The starting design is an 80-residue helical minibinder aimed at a PsbP C-terminal domain-containing protein from Chlamydiota.

Target: MKKWILAFFIFSIMLSSYSYTWEKLYSIEGECEISFPNKPHHMKQVVPVQDLNAFMNYDVYMSFVDDENSICMMIVVDFPTEIDITKEKQSLEGFINGVINYKEDKKLLYANFSEFNQLNALDFLLESDNRFFKGKAIIADSRLYLIAMEYNSNLDLDKTFNKYIDSFNLKNHSN

Starting design: EEKDFKKKEELKKKLKKELKEFIEKLKDDGDNFEFLEENAEFFLELMDKFFDKYSPELAERFFLILLAFFFFAAAKFKNN

Computed backbone of the complex, before any changes:
Amino acid sequence: MKKWILAFFIFSIMLSSYSYTWEKLYSIEGECEISFPNKPHHMKQVVPVQDLNAFMNYDVYMSFVDDENSICMMIVVDFPTEIDITKEKQSLEGFINGVINYKEDKKLLYANFSEFNQLNALDFLLESDNRFFKGKAIIADSRLYLIAMEYNSNLDLDKTFNKYIDSFNLKNHSN
Amino acid sequence: EEKDFKKKEELKKKLKKELKEFIEKLKDDGDNFEFLEENAEFFLELMDKFFDKYSPELAERFFLILLAFFFFAAAKFKNN
């Protein structure tokens, strides 16, 4: 019996070592799912919008990968009103221009409009101080999603980035 | 440990100053100044939470990413 218990314990350890995978997160507030390389920290902030007598909700999810010195993040912003569909691309441009203009030390390598499930999106890559900030911003009605990685620019993390982006799914997007 | 605490406090002070200076540059924009000023406070609260959980270097990187959504919120108001 003791030998069987030890064998079972060793087998359990080996399974953990061989089967470690990215963990799926279900975001209730974001009505979405995404996988992180490590269990993310989740931070929420509620911001008053005095002009509308309403509130904006920020949900920030972050996971750090020590070996790659990289951050995987998802930021979900819930506005009290829907974004006018005719102005969604202007909103996405406003996002990237705001980041570039905050400090004049950032270089925009690309910013391209794209689609995610027929939603307007922006694919982008920024560089600052030998760090890449690479991501996709998506607008879904009143909700904004930023799915991004921040990492050292001397690393080739394109496969990891694609895995991360491809893990993002909207739970309730059909109309 | 104590060295990390001093680094965190010094970096928080720097980032708070930089954010305030940037918002001041937008003062003549007019439309979004009060919104940006009030949202900066909430972003600084988020920054403090990150500095509590992460190294000084990571926390600074996170703050720069959070600023992306600060400006996105400002763009949203301009479009409405």
């Amino acid at each position: 019996m003791k030998k069987w218990i030890l064998a079972f314990f060793i087998f359990s350890i080996m399974l953990s070592s061989y089967s470690y995978t990215w963990e799926k997160l279900y975001s209730i507030e974001g009505e979405c799912e995404i996988s992180f390389p490590n269990k993310p920290h989740h931070m929420k902030q509620v911001v008053p919008v005095q002009d509308l007598n309403a509130f904006m909700n920020y949900d920030v999810y972050m996971s750090f990968v020590d070996d790659e010195n990289s951050i995987c993040m998802m930021i979900v912003v819930d506005f009290p009103t829907e974004i006018d569909i005719t102005k969604e691309k202007q909103s996405l441009e406003g996002f990237i221009n705001g980041v570039i203009n905050y400090k004049e030390d950032k270089k925009l390598l690309y910013a391209n409009f794209s689609e995610f499930n027929q939603l307007n999106a922006l694919d982008f890559l920024l560089e600052s101080d030998n760090r890449f900030f690479k991501g996709k911003a998506i607008i879904a009605d009143s909700r904004l999603y930023l799915i991004a990685m921040e990492y050292n620019s001397n690393l080739d993390l394109d496969k990891t980035f694609n895995k991360y982006i491809d893990s993002f799914n909207l739970k309730n997007h059909s109309n | 440990e104590e060295k990390d605490f001093k680094k965190k406090e010094e970096l928080k002070k720097k980032l708070k100053k930089e954010l305030k200076e940037f918002i001041e540059k937008l003062k003549d924009d007019g439309d979004n100044f009060e919104f940006l000023e009030e949202n900066a406070e909430f972003f600084l609260e988020l920054m403090d939470k990150f500095f509590d959980k992460y190294s000084p270097e990571l926390a600074e990187r996170f703050f720069l990413i959070l600023l992306a959504f600060f400006f996105f919120a400002a763009a949203k108001f301009k479009n409405n």

The binder's third helix lies between the target's strands and a target helix, burying hydrophobic side chains, while binder Arg61 forms a salt bridge with target Glu150. The second helix covers the strands around target Met43 and Gln45, and the first reaches target Tyr102. All structures and binding changes here are computed, and none was measured experimentally.

Mutations always refer to the binder. Each mutant is built on and compared with the current lead, initially the starting design.

## Mutant 1

What does Glu38Ala + Arg61Asp + Ile65Met do?

Result: It is expected to be a far weaker binder, with no reliable placement on the target. Asp61 would put a negative charge near target Glu150, a plausible penalty, though Ile65, which lay against target Met73 and Phe133, also changes.

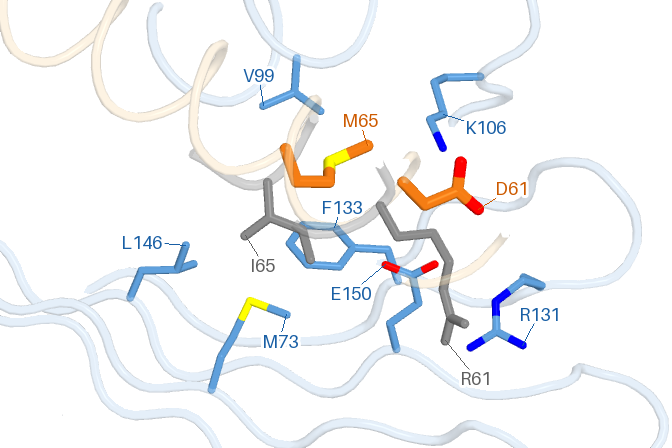
Arg61Asp + Ile65Met near target Met73, Phe133 and Glu150, with old side chains gray, new ones orange and target residues blue. Here and below, any dashes link polar atoms that lie close in one sampled model; only those that persist from model to model count as bonds in the text.

## Mutant 2

How does Phe50Met + Ala73Ser + Ala75Gly fare?

Result: It scores level with the current lead, which stays. Met50 keeps target Met43 and Met62 but loses Val60. Ser73 gains a hydrogen bond to target Tyr58, while Gly75 gives up target Gly94.

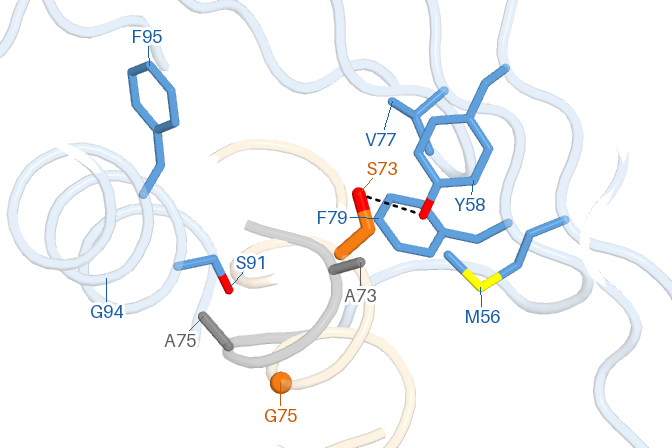
Ala73Ser + Ala75Gly near target Tyr58 and Gly94.

## Mutant 3

What about Glu45Gln + Arg61Val + Ile65Met?

Result: The mutant scores far below the current lead, and its binding position is uncertain. Valine cannot replace Arg61's salt bridge, but Ile65Met also recurs, so either could be responsible.

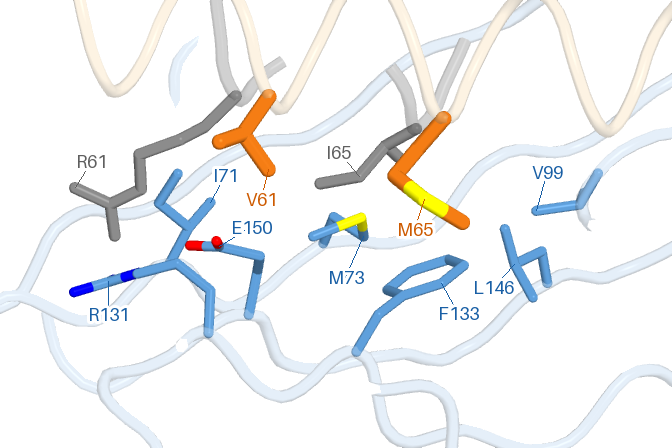
Arg61Val + Ile65Met, laid onto the earlier design's pose, near target Arg131, Phe133 and Glu150.

## Mutant 4

What follows from Phe69Glu + Phe77Ser?

Result: A weaker binder is expected, without a dependable pose. Phe69 rested on target Tyr58 and Val77, and Phe77 on target Val49. Polar replacements probably suit these greasy surfaces poorly.

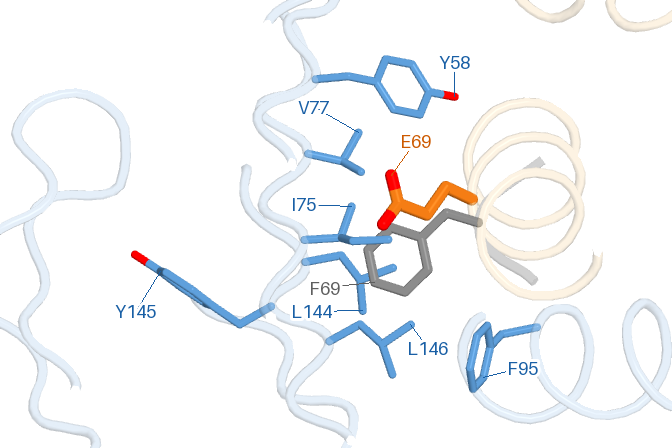
Phe69Glu near target Tyr58, Val77 and Phe95.

## Mutant 5

Where does Phe22Tyr + Arg61Glu + Ile65Ala land?

Result: It scores below the current lead and cannot be docked with confidence. Glu61 may repel target Glu150, and Ala65 offers less hydrophobic bulk. Every Arg61 replacement accompanies an Ile65 change, so their effects remain entangled.

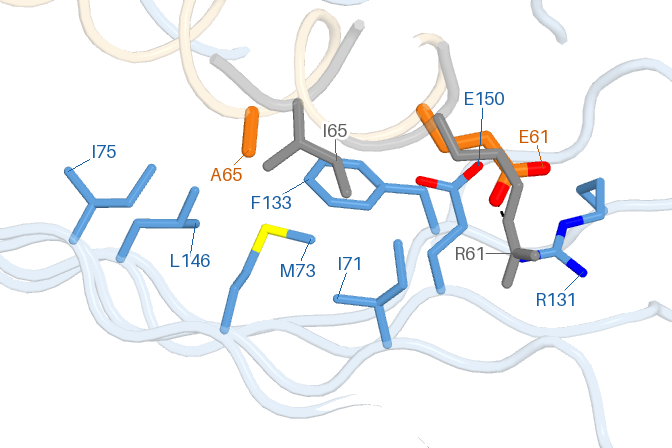
Arg61Glu + Ile65Ala near target Met73, Phe133 and Glu150.

## Mutant 6

How does Phe22Val + Leu58Ile + Leu64Phe compare?

Result: Predicted binding is essentially unchanged, so the current lead stays. Phe64 reaches target Val99, Leu126 and Phe133, but Val22 loses target Asn101, and Ile58 trades target Ile71 for Glu68. These shifts may cancel.

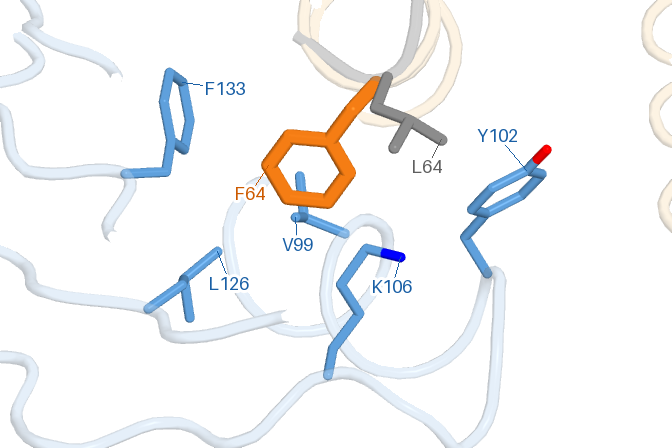
Leu64Phe near target Val99, Leu126 and Phe133.

## Mutant 7

What does Tyr54Phe + Leu64Pro + Ala73Ser bring?

Result: It is expected to be a stronger binder and becomes the current lead. Without the hydroxyl, Phe54 adds target Met62 and Phe64 to its neighbors, suggesting a nonpolar preference there. Pro64 meets target Tyr102, and Ser73 again hydrogen-bonds to target Tyr58. No one mutation can take the credit.

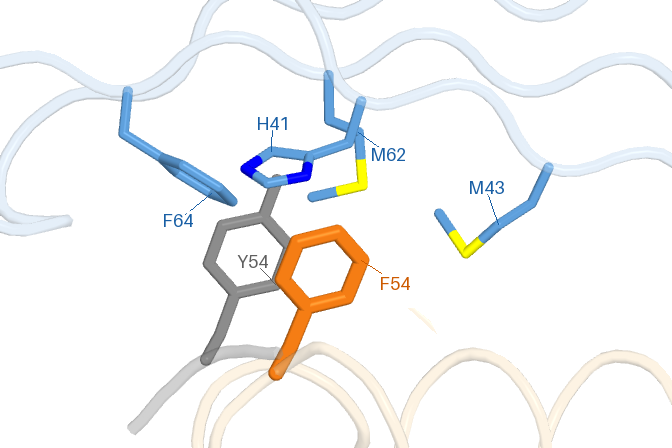
Tyr54Phe near target His41, Met43, Met62 and Phe64.

## Mutant 8

What happens with Glu38Asn + Ile65Val?

Result: This pair scores about even with the current lead and is set aside. Asn38 finds no lasting partner, and Val65 retains target Phe133, so a smaller branched side chain seems tolerable here.

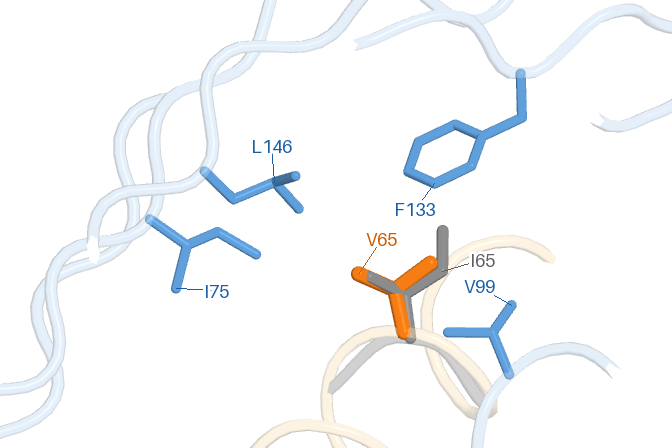
Ile65Val near target Phe133 and Leu146.

## Mutant 9

How does Leu58Val + Ala68Gly + Phe69Leu perform?

Result: Scoring above the current lead, it takes over. Leu69 keeps target Phe95 and Leu146, exchanging Val77 and Leu144 for Ile75. Gly68 only grazes the target helix, and Val58 keeps target Phe64 but leaves Met62 and Ile71. Smaller side chains may let the third helix seat more comfortably.

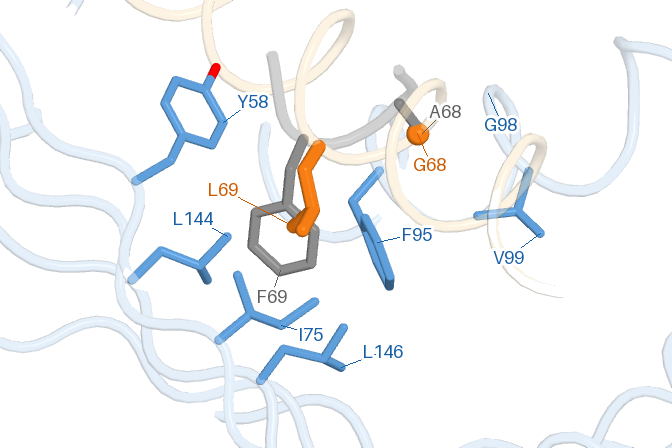
Phe69Leu + Ala68Gly near target Ile75, Phe95 and Val99.

## Mutant 10

What is the effect of Ile65Val + Phe72Trp?

Result: The expectation is a weaker binder. Trp72 hydrogen-bonds to target Ser91 but loses target Phe79, Leu92 and Ile139, suggesting that the larger ring fits this pocket poorly. Val65 seemed harmless earlier, although here it loses target Met73.

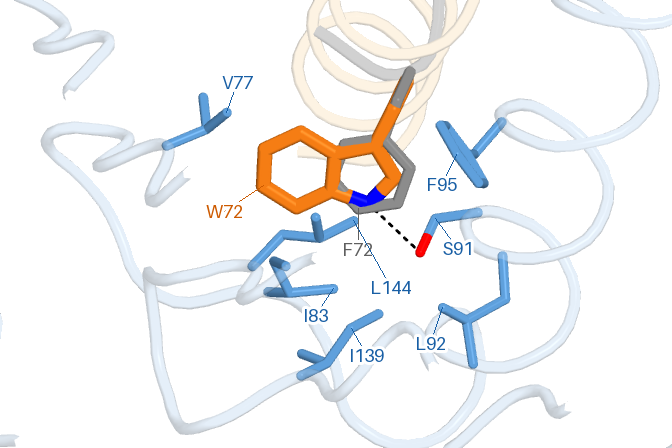
Phe72Trp near target Ser91, Leu92, Phe95 and Ile139.

## Mutant 11

Where does Glu38Asn + Lys76Val stand?

Result: It scores above the current lead and replaces it. Val76 gives up lysine's hydrogen bonds but stays against target Phe79 and Ile83, which suit a nonpolar neighbor. Asn38 now hydrogen-bonds to target Asp51, which glutamate might repel, and binder Asn39 and Phe42 engage target Gln50. Glu38Asn brought no evident gain in mutant 8, so either Val76 or the changed context may matter.

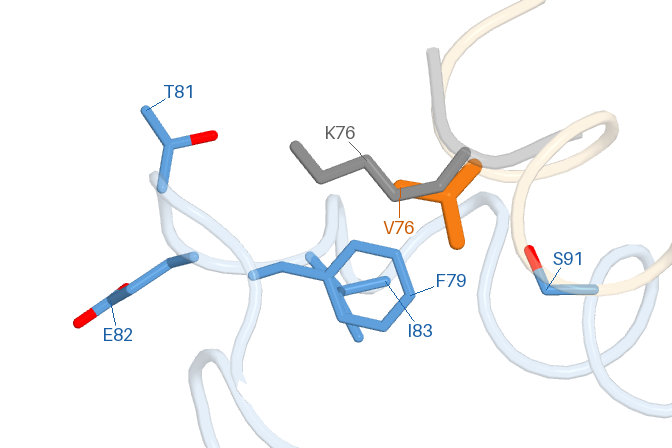
Lys76Val near target Phe79, Thr81 and Ile83.

## Mutant 12

What comes of Phe54Ile + Phe71Tyr + Phe77Tyr?

Result: It is expected to be a weaker binder. Ile54 loses target His41 and Met62, while Tyr77 gains target Asp51 but loses Met56, Phe79 and Pro80. Tyr71's added contact with target Gly94 apparently cannot compensate.

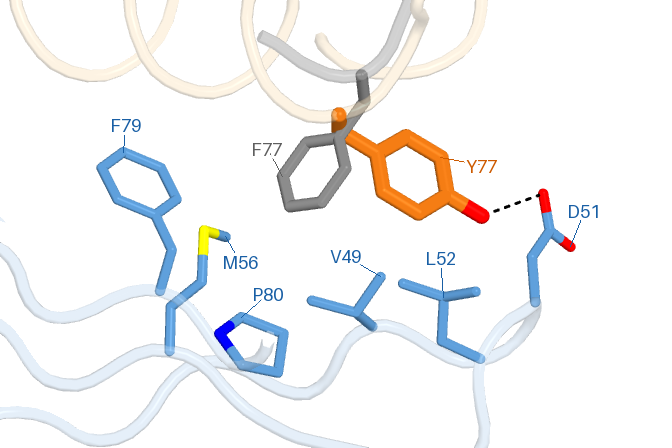
Phe77Tyr near target Val49, Asp51, Met56 and Phe79.

## Mutant 13

How does Glu2Thr + Glu45Arg + Lys49Glu do?

Result: This combination scores below the current lead. Position 2 remains free of steady contacts, Arg45 brushes target Gln45, and Glu49 hydrogen-bonds to that glutamine. Binder Asn39 and Phe42 release target Gln50, but the contacts offer no clear cause.

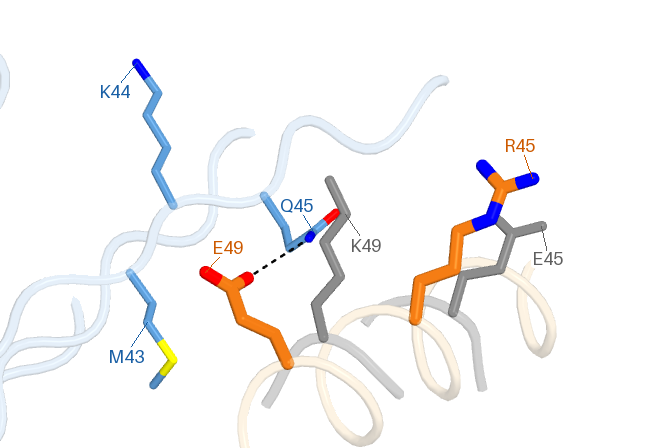
Lys49Glu + Glu45Arg near target Met43, Lys44 and Gln45.

## Mutant 14

And Glu41Asp + Lys49Glu + Leu67Ile?

Result: Here too a weaker binder is expected. Asp41 has no steady partner, Ile67 keeps target Tyr102, and Glu49 only skims target Gln45, where lysine had rested. The repeated Lys49Glu is suspect, though never tested alone.

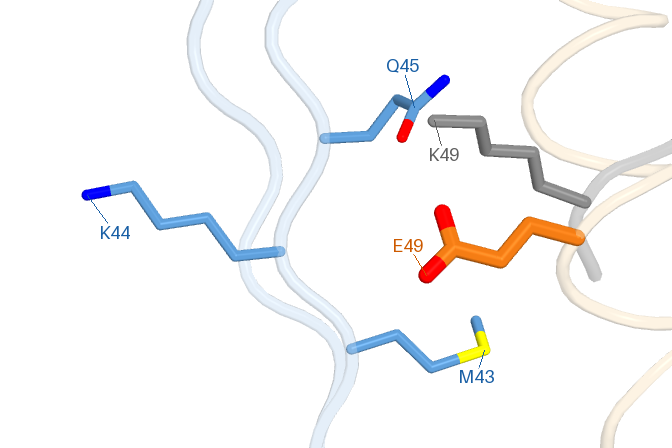
Lys49Glu near target Met43, Lys44 and Gln45.

## Mutant 15

What does Leu67Ile + Gly68Ala yield?

Result: It scores below the current lead. Ala68 restores contact with target Phe95 and Val99, yet the second helix loses target Gln50. The methyl group may crowd the interface, or Ile67, also present in mutant 14, may suit a helix less well than leucine.

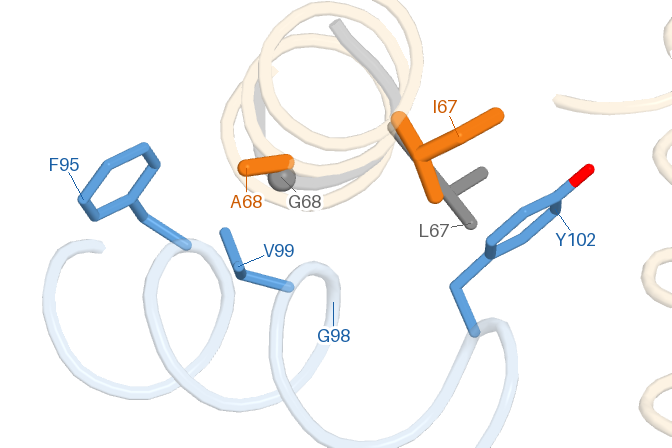
Gly68Ala + Leu67Ile near target Phe95, Val99 and Tyr102.

## Mutant 16

How does Glu45Arg + Phe50Met turn out?

Result: Expected binding is about the same, and the current lead stays. Met50 preserves contact with target Met43 and Met62, and Arg45 lies against target Gln45. Arg45's apparent tolerance strengthens the suspicion of Lys49Glu. Binder Asn39 and Phe42 again release target Gln50, so that loss need not be costly.

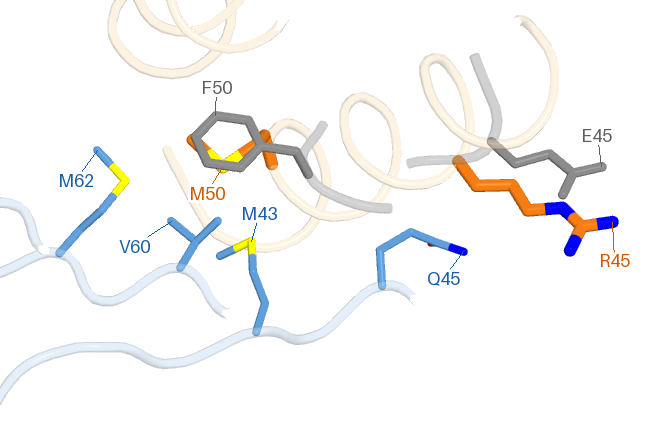
Phe50Met + Glu45Arg near target Met43, Gln45 and Met62.

## What the target wants

The best design is mutant 11, carrying Glu38Asn + Tyr54Phe + Leu58Val + Leu64Pro + Ala68Gly + Phe69Leu + Ala73Ser + Lys76Val. It is expected to be a far stronger binder than the start, with a confidently modelled interface.

Final design: EEKDFKKKEELKKKLKKELKEFIEKLKDDGDNFEFLENNAEFFLELMDKFFDKFSPEVAERFFPILLGLFFFSAAVFKNN

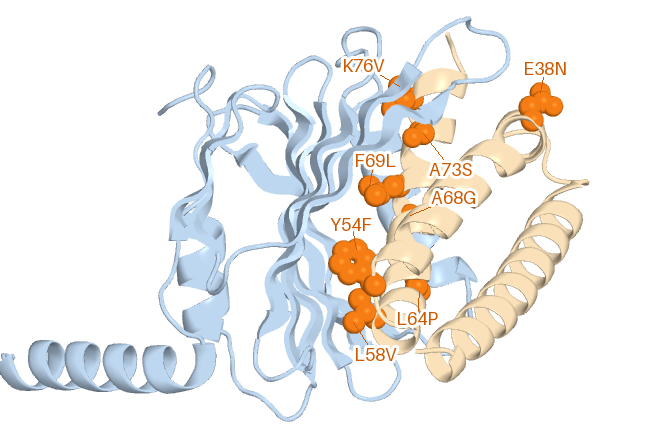
The final complex, with the target pale blue, the binder pale orange and side chains differing from the start as orange spheres.

The predictions favor a well-fitted hydrophobic third helix on the binder: Phe72 in the pocket around target Phe95, Phe77 against the target's loops, isoleucine or perhaps valine at 65, and the compact Val58, Pro64, Gly68, Leu69 and Val76. Nearby, they favor phenylalanine at binder position 54 and accept phenylalanine or methionine at 50. The favored polar contacts pair binder Arg61 with target Glu150, binder Ser73 with target Tyr58, and binder Asn38 with target Asp51.

They argue against replacing binder Arg61 and Ile65 together, making 69 and 77 polar, enlarging 72, placing glutamate at 49, or combining Ile67 with Ala68. Because these mutations came in groups, each single-position preference remains an inference.